Biochemist: The target is protein adenylyltransferase: MSVQIDIPKEKISEFCKKHGINKLMLFGSVLRSDFSEESDVDILVEFDSESIPTYFELSAMQDELSSILGRKVDLRTPNELSHYFRERVMTEAVVQYHAG

The starting nanobody, numbered sequentially along its chain, is: EVQLVESGGGVVQPGGSLRLSCAASGFTFSTQYMYWYRQAAGIERELIASISGKGATVYVDSVKGRFTISRDNSENTMYLQMNSLRAEDTGLYYCAKIKPGAGIFDTEDDDNYYWGQGTLVTVSS

Backbone model:
Amino acid sequence: MSVQIDIPKEKISEFCKKHGINKLMLFGSVLRSDFSEESDVDILVEFDSESIPTYFELSAMQDELSSILGRKVDLRTPNELSHYFRERVMTEAVVQYHAG
Amino acid sequence: EVQLVESGGGVVQPGGSLRLSCAASGFTFSTQYMYWYRQAAGIERELIASISGKGATVYVDSVKGRFTISRDNSENTMYLQMNSLRAEDTGLYYCAKIKPGAGIFDTEDDDNYYWGQGTLVTVSS
């Protein structure tokens, strides 16, 4: 598997630090050769335990990431993944930012 | 114990400005999301703005461009600068913090927040 888009690493790092994100990962079709211009970019984020956002902030973060990447982003946390898919997604996800 | 104490409310004319403060104690302020909510008479409390520990801000549409949330981590204080005030902004303004252990799914329940006592803002002609 390989990432099918260019990731602006500096902008992503700045975004994660600003929002208290501990880890940001890509998953889903963006890691496969069937990724297209019409595909959403699936992004998984983990927050510091001290930085608990609401869905209000997640929606705003999703819009901001979409602007940074120039594509529609589908932003998720691990707890939002179904139990069946979570283990597979976490194994296959590709880290783009990790704090520390 | 967690304490949140709002101040700065008052009576202003439409188009006027107020600056609210929220003094916080009993937790590590610098790492926490902090929130301003408001409640008009007969209406449920509504979120209006949030700020992350690092200063990232989010606003509801009705206050964007008029209100500015900020924080001073050295003083453990959050602020809400309210400009171009309207009659619809009248209400009791609360600062809030999510309780430890609450997840994203738990944030719709008022019992998962610590609340201040509120400070009254009245916008009247």
């Amino acid at each position: 598997m390989s990432v099918q888009i260019d990731i602006p690493k500096e902008k992503i790092s700045e975004f994660c630090k600003k929002h208290g994100i501990n880890k940001l990962m890509l998953f889903g079709s963006v890691l496969r050769s069937d990724f297209s211009e019409e595909s959403d970019v699936d992004i998984l984020v983990e927050f510091d335990s001290e930085s608990i956002p609401t869905y209000f902030e997640l929606s705003a973060m999703q819009d901001e990431l979409s602007s940074i990447l120039g594509r529609k982003v589908d932003l998720r946390t691990p707890n939002e993944l179904s139990h069946y898919f979570r283990e597979r997604v976490m194994t296959e996800a590709v880290v783009q930012y990790h704090a520390g | 114990e967690v304490q949140l104490v709002e101040s700065g409310g008052g009576v202003v004319q439409p188009g006027g400005s107020l600056r609210l403060s929220c003094a916080a104690s009993g937790f590590t302020f610098s790492t926490q999301y902090m929130y301003w909510y408001r409640q008009a008479a007969g209406i449920e409390r509504e979120l209006i703005a949030s700020i992350s520990g690092k200063g990232a801000t989010v606003y509801v549409d009705s206050v964007k461009g008029r209100f500015t949330i900020s924080r001073d981590n050295s003083e453990n204080t959050m602020y809400l600068q309210m400009n171009s005030l309207r009659a619809e902004d009248t209400g009791l303004y609360y600062c809030a913090k999510i309780k430890p252990g609450a997840g994203i799914f738990d944030t719709e329940d008022d019992d998962n927040y610590y609340w201040g006592q509120g400070t009254l803002v009245t916008v009247s002609s």

All structures and binding outcomes here are computed predictions, not measurements.

What does Y33R/A56S do in the first step?

Structural biologist: The predicted effect is negative, so the starting design remains the incumbent. In it, binder Tyr33 in CDR1 hydrogen-bonds to the target's His19 backbone and lies against Ser51, Ile52, Pro53 and Glu57, while Ala56 in CDR2 rests on target Lys18. The variant cannot be placed reliably, so neither mutation can be singled out.

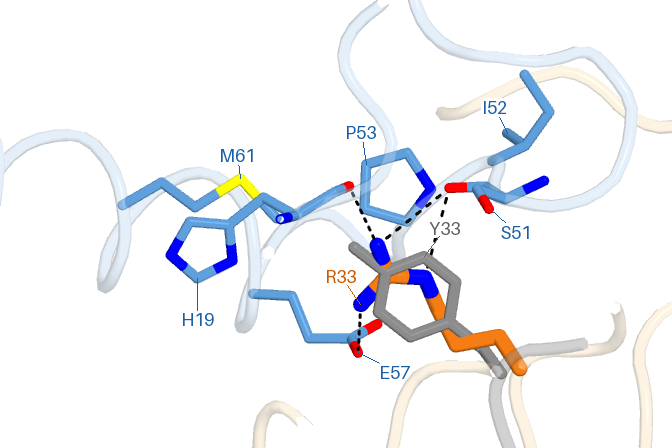
Y33R beside target His19, Ser51, Ile52, Pro53 and Glu57, with the old side chain gray, the new one orange and target residues blue. Dashes in these pictures mark polar contacts in a single prediction; some don't hold up in repeat predictions, and the text doesn't count them.

Biochemist: How about K54G/F105M?

Structural biologist: This has a large positive predicted effect and becomes the incumbent. In CDR2, Lys54 only grazes target Lys17 and Lys18, and glycine stays near Lys18, so removing a positive charge may relieve repulsion. In CDR3, Phe105 contacts target Tyr55 and Glu80, whereas methionine keeps only Tyr55. Binder Ser50 also settles against target Glu57. The two mutations' contributions cannot be separated.

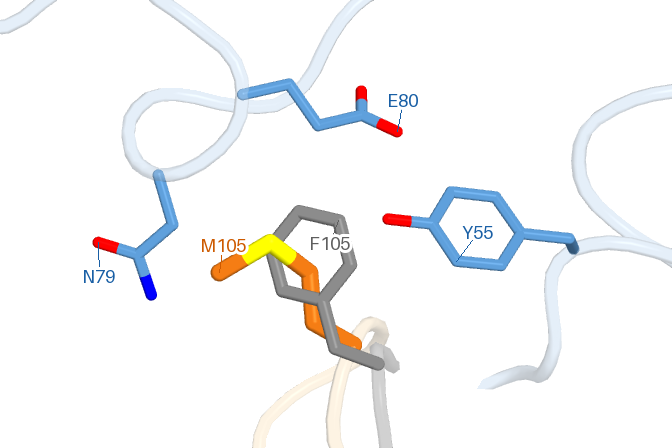
F105M with target Tyr55, Asn79 and Glu80.

Biochemist: What follows from G54Y/A102Y?

Structural biologist: A strongly negative predicted effect, and the incumbent stays. Tyr54 leans on target Lys18, which glycine only brushes, and CDR3 position 102 hardly reaches target Ile52 with either side chain. Binder Tyr35 trades its hydrogen bond to target Glu57 for one to the Ile52 backbone. The added rings may shift the binder at the expense of that polar contact.

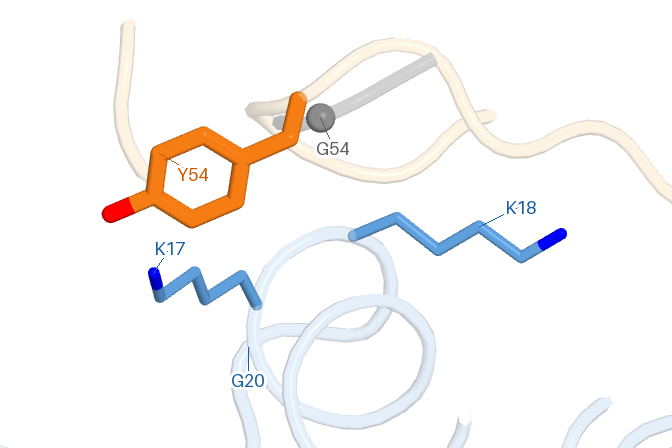
G54Y near target Lys17, Lys18 and Gly20.

Biochemist: And T31K/I104P?

Structural biologist: The predicted effect is positive, and both mutations carry forward. Lys31 in CDR1 keeps threonine's backbone hydrogen bond to target Ser51 and adds salt bridges to Asp48 and Glu50, a natural match for that acidic loop. In CDR3, Ile104 touches target Pro53, Thr54, Tyr55 and Leu58, while proline sits against Tyr55 and Thr77. Binder Thr28 also gains a hydrogen bond to target Glu50. Charge pairing and a stiffer loop could both contribute.

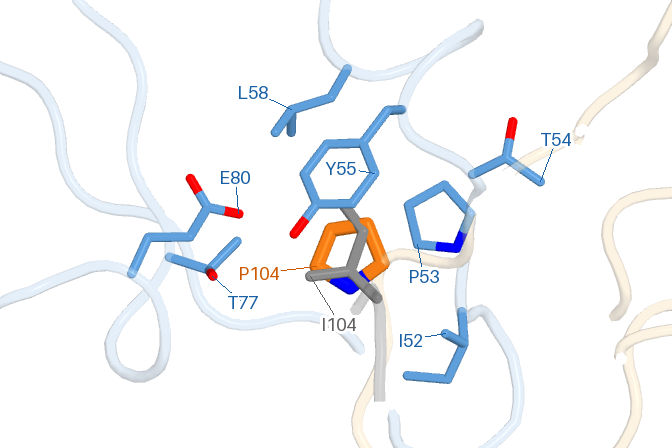
I104P among target Pro53, Thr54, Tyr55, Leu58 and Thr77.

Biochemist: Where does K31N/S52F lead?

Structural biologist: To a negative predicted effect, so neither is kept. Binder Asn31 retains the backbone bond to target Ser51 but, being neutral, loses the salt bridges. In CDR2, Phe52 exchanges serine's hydrogen bond to the target's Lys18 backbone for contact with His19 and Gly20. The new packing apparently fails to repay the polar losses.

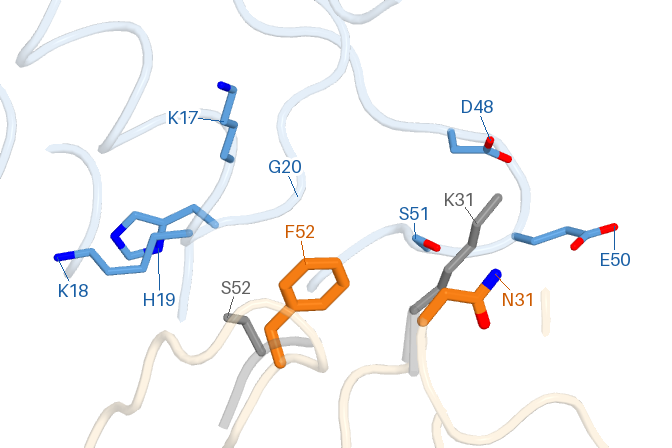
K31N/S52F with target Lys18, His19, Gly20, Asp48, Glu50 and Ser51.

Biochemist: What happens with G55W/M105Q?

Structural biologist: The prediction is strongly negative, leaving the incumbent in place. Trp55 in CDR2 covers target Lys17 and Lys18, where glycine makes little contact. Binder Gln105 rests on target Tyr55 but lacks methionine's backbone hydrogen bonds to Pro53 and Tyr55. Binder Thr28 and Lys31 also release target Glu50, so the local gain may unsettle other parts of the interface.

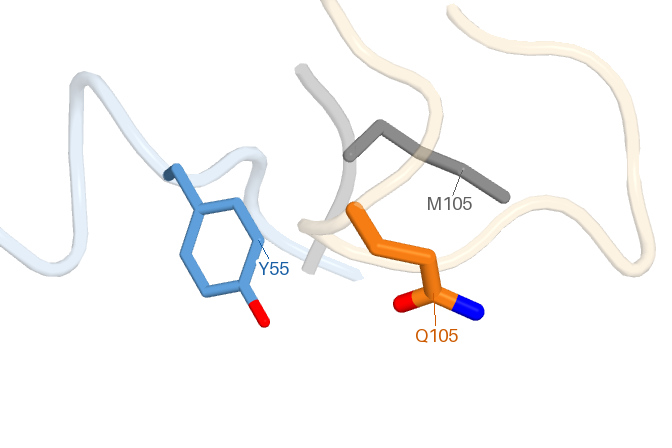
M105Q beside target Tyr55, with the old binder laid onto the new pose.

Biochemist: How does V58Y/M105F compare?

Structural biologist: Its predicted effect is large and negative, and the pair is dropped. Val58 in CDR2 fits against target Phe56 and Ala60, while tyrosine contacts Phe56 and Glu57, perhaps being too bulky for the same spot on that helix. Binder Phe105 touches target Tyr55 and Glu80 without methionine's backbone bonds. The salt bridge from binder Lys31 to target Asp48 also disappears.

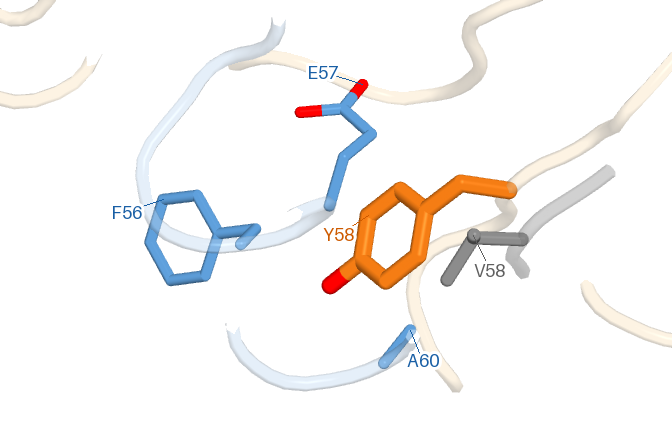
V58Y against target Phe56, Glu57 and Ala60.

Biochemist: What about I98L/A102F in CDR3?

Structural biologist: The incumbent stands, as the predicted effect is strongly negative. Binder Ile98 sits on target Thr54, but leucine meets Ile52 instead. Binder Phe102 merely skims Ile52, as alanine does. Meanwhile binder Tyr35 loses its hydrogen bonds to target Glu57 and the Thr54 backbone. Even a change in side-chain branching may disturb this region, though the added ring could equally be responsible.

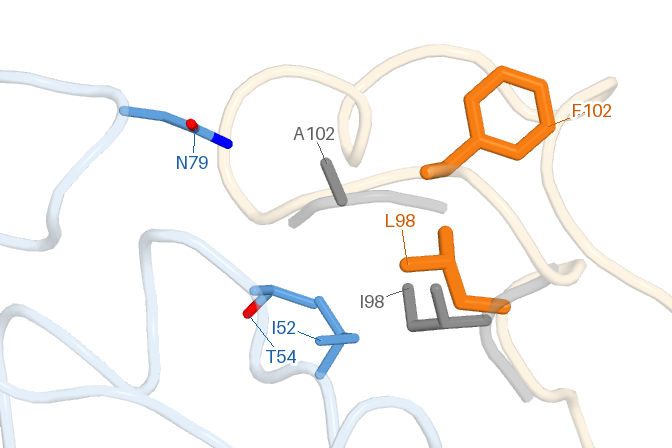
I98L/A102F near target Ile52, Thr54 and Asn79.

Biochemist: What does the step with Y33R/G101A give?

Structural biologist: An essentially neutral predicted effect, so the incumbent is retained. Binder Arg33 keeps the bond to the target's His19 backbone and adds one to that of Ser51, but gives up tyrosine's packing with Ile52, Glu57 and Met61. CDR3 position 101 stays at the fringe of target Ile52. Binder Ala102 gains a backbone bond to target Asn79, while binder Lys31 loses its bridge to Asp48. These trades may balance. Arginine is tolerated here, unlike in the first step, but both the background and the accompanying mutation differ.

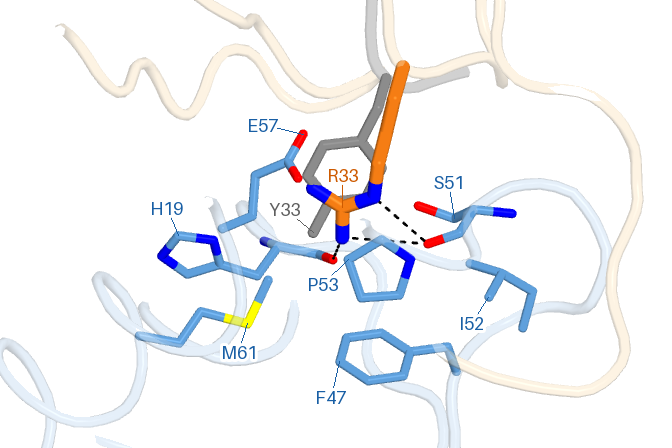
Y33R with target His19, Ser51, Ile52, Pro53, Glu57 and Met61.

Biochemist: And Y35R/Y113D?

Structural biologist: That pair is strongly negative in the prediction and is set aside. Tyr35 in CDR1 both packs and hydrogen-bonds with target Thr54 and Glu57, whereas arginine offers only a salt bridge to Glu57. In CDR3, Tyr113 lightly touches target Thr54, and aspartate finds no stable partner. Charge pairing may be a poor substitute for the ring and hydroxyl of Tyr35, though this step doesn't isolate it.

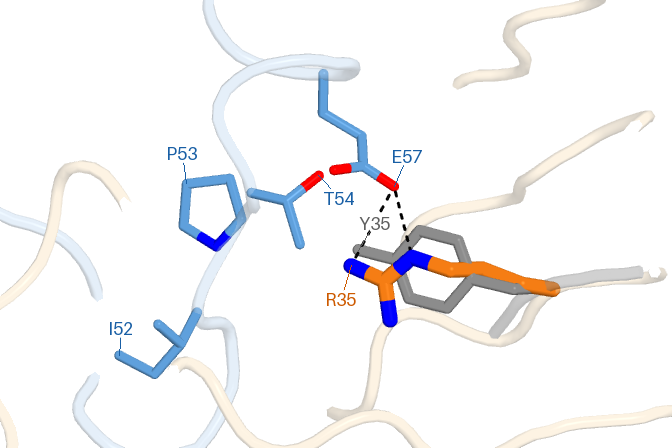
Y35R beside target Ile52, Pro53, Thr54 and Glu57.

Biochemist: What comes of G103I/M105F?

Structural biologist: The predicted effect is positive, making this the new incumbent. Binder Phe105 keeps methionine's backbone bond to target Pro53 and now nestles among Phe47, Pro53, Leu58, Met61, Leu75 and Thr77, a largely hydrophobic pocket suited to an aromatic ring. Binder Gly54 also gains a backbone bond to target Lys18. Ile103, like the glycine it replaces, scarcely meets the target. Since Phe105 lies by Tyr55 and Glu80 when paired with V58Y, Ile103 may help by reshaping CDR3, but that is an inference.

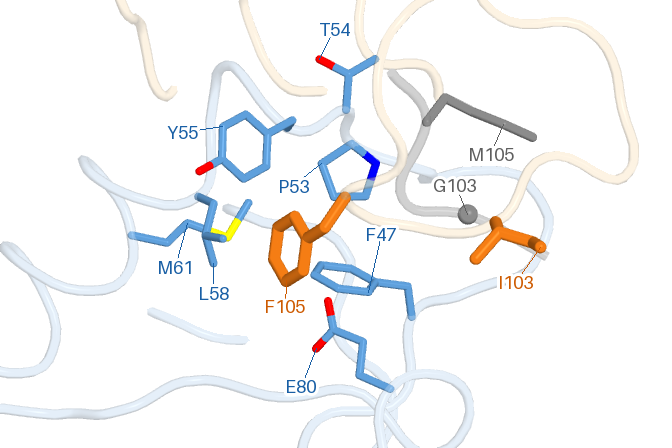
G103I/M105F with target Phe47, Pro53, Tyr55, Leu58 and Met61, the old binder laid onto the new pose.

Biochemist: How does S50F/S52H fare?

Structural biologist: It has a large negative predicted effect and isn't adopted. In the incumbent's CDR2, Ser50 touches target Phe56 and hydrogen-bonds to Glu57, while Ser52 bonds to the target's Lys18 backbone. No dependable binding geometry emerges for the variant. Rings plausibly crowd sites that accommodate small hydroxyl groups.

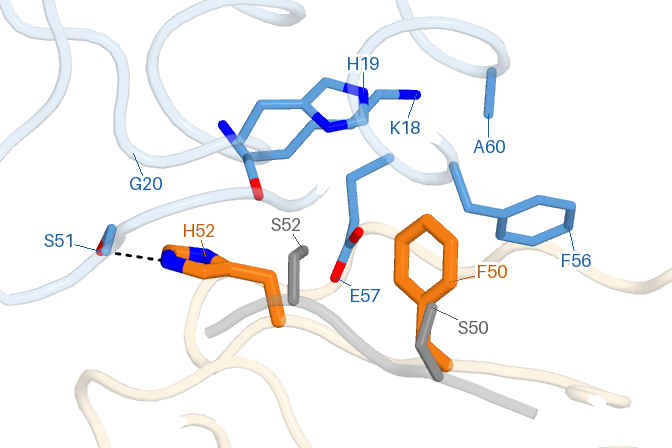
S50F/S52H near target Lys18, His19, Phe56 and Glu57.

Biochemist: What is the effect of F105M/D106Y?

Structural biologist: Strongly negative by prediction, so the incumbent holds. Binder Met105 contacts target Tyr55 instead of filling phenylalanine's pocket. Binder Asp106 makes a backbone hydrogen bond with Tyr55, but its tyrosine replacement has no lasting contact. This stretch of CDR3 seems to lose its seating. F105M belongs to a favorable pair earlier, but there Phe105 is outside the pocket to begin with.

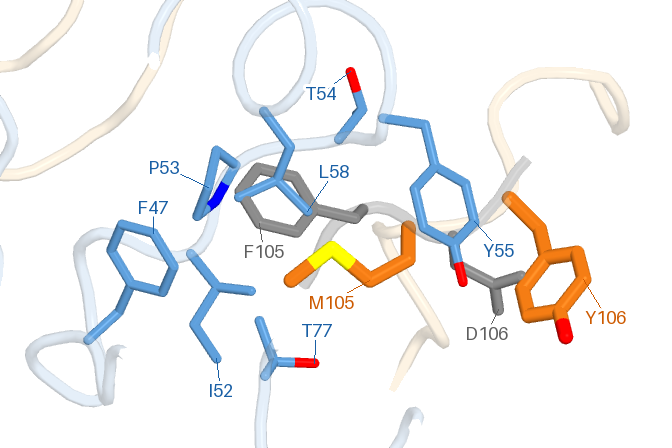
F105M/D106Y among target Phe47, Pro53, Tyr55, Leu58 and Thr77.

Biochemist: And with A102V/F105E?

Structural biologist: The predicted effect is again large and negative, and neither carries forward. Binder Val102 remains as marginal to target Ile52 as alanine is. Binder Glu105 leaves the pocket for target Tyr55, consistent with the cost of burying a charge among hydrophobic residues. Hydrogen bonds from binder Thr28, Tyr35 and Gly54 are lost too.

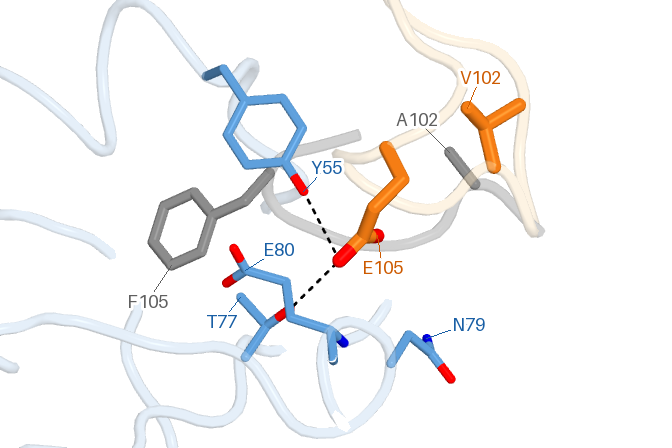
A102V/F105E near target Tyr55, Thr77, Asn79 and Glu80, with the old binder laid onto the new pose.

Biochemist: What does G54K/F105E do?

Structural biologist: It gives a strongly negative predicted effect, with no change of incumbent. It replaces binder Gly54, whose backbone bonds to target Lys18, and the pocket-filling Phe105. The variant's position is too uncertain to read contacts from. A lysine beside target lysines and a carboxylate facing a hydrophobic site are both plausible liabilities.

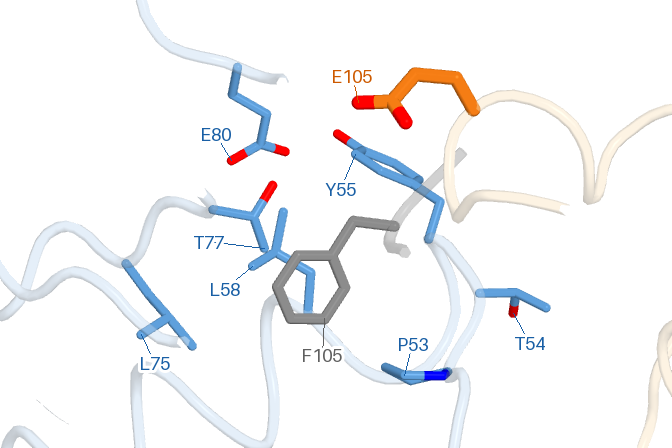
F105E with target Pro53, Tyr55, Leu58, Leu75 and Thr77, the variant laid onto the earlier design's pose.

Biochemist: How about Y33D/S52Y?

Structural biologist: The incumbent stays, because the predicted effect is strongly negative. Aspartate removes the broad packing of binder Tyr33 and could put a negative charge near target Glu57. Tyrosine replaces the small Ser52 that bonds to the target's Lys18 backbone. With no trustworthy model of this complex, repulsion and crowding remain conjectures.

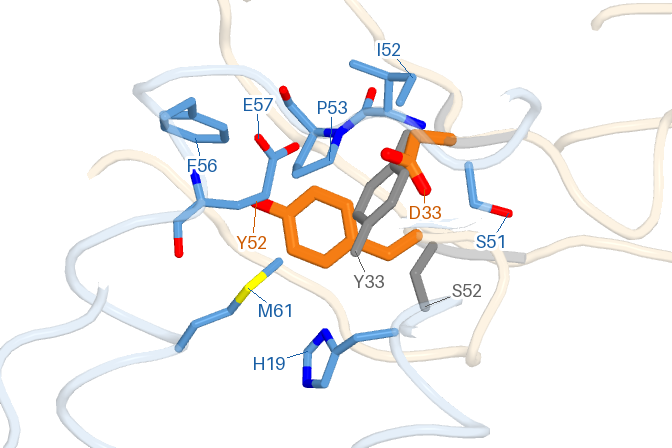
Y33D/S52Y near target His19, Ser51, Ile52, Pro53 and Glu57, with the variant laid onto the earlier design's pose.

Biochemist: Which design ranks highest overall?

Structural biologist: The one carrying T31K/K54G/G103I/I104P, with position 105 back at phenylalanine. Its predicted effect relative to the start is large and positive, and its interface is modelled with confidence. Its sequence is: EVQLVESGGGVVQPGGSLRLSCAASGFTFSKQYMYWYRQAAGIERELIASISGGGATVYVDSVKGRFTISRDNSENTMYLQMNSLRAEDTGLYYCAKIKPGAIPFDTEDDDNYYWGQGTLVTVSS

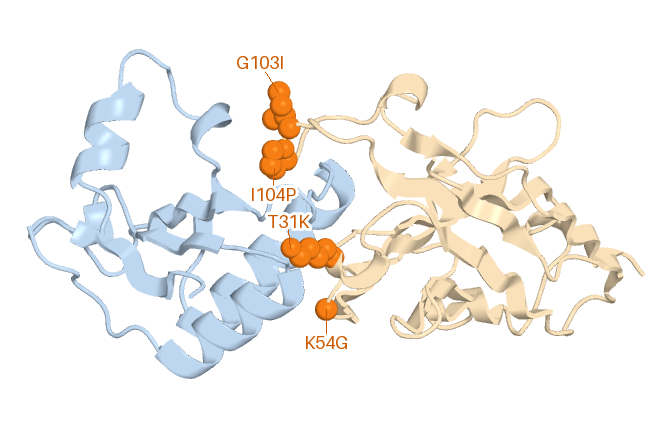
The whole final complex, with the target pale blue, the binder pale orange and side chains that differ from the start as orange spheres.

Biochemist: So what does this target want from a binder?

Structural biologist: The predictions favor phenylalanine at binder position 105, seated in the target's hydrophobic pocket around Phe47, Leu58, Met61 and Leu75. The surrounding loop appears to matter, since the ring is seen there only with Ile103 and Pro104 together.

In CDR1, they favor a positive charge at 31 facing target Asp48 and Glu50, and tyrosine at 35 for Thr54 and Glu57. Binder position 33 suits a large side chain that can both pack and hydrogen-bond: tyrosine, or in one setting arginine. In CDR2, they favor compact residues, with serines at 50 and 52 for hydrogen bonds, glycine at 54 beside target Lys18, and valine at 58, which joins framework Leu47 and Val60 around target Phe56.

They disfavor bulky rings at those CDR2 sites or at 55, lysine at 54, acidic residues at 33 or 105, and larger side chains at 102. Each comes from paired mutations, so individual blame is tentative. Across the series, a new local contact is seldom favored when it costs established hydrogen bonds or salt bridges elsewhere.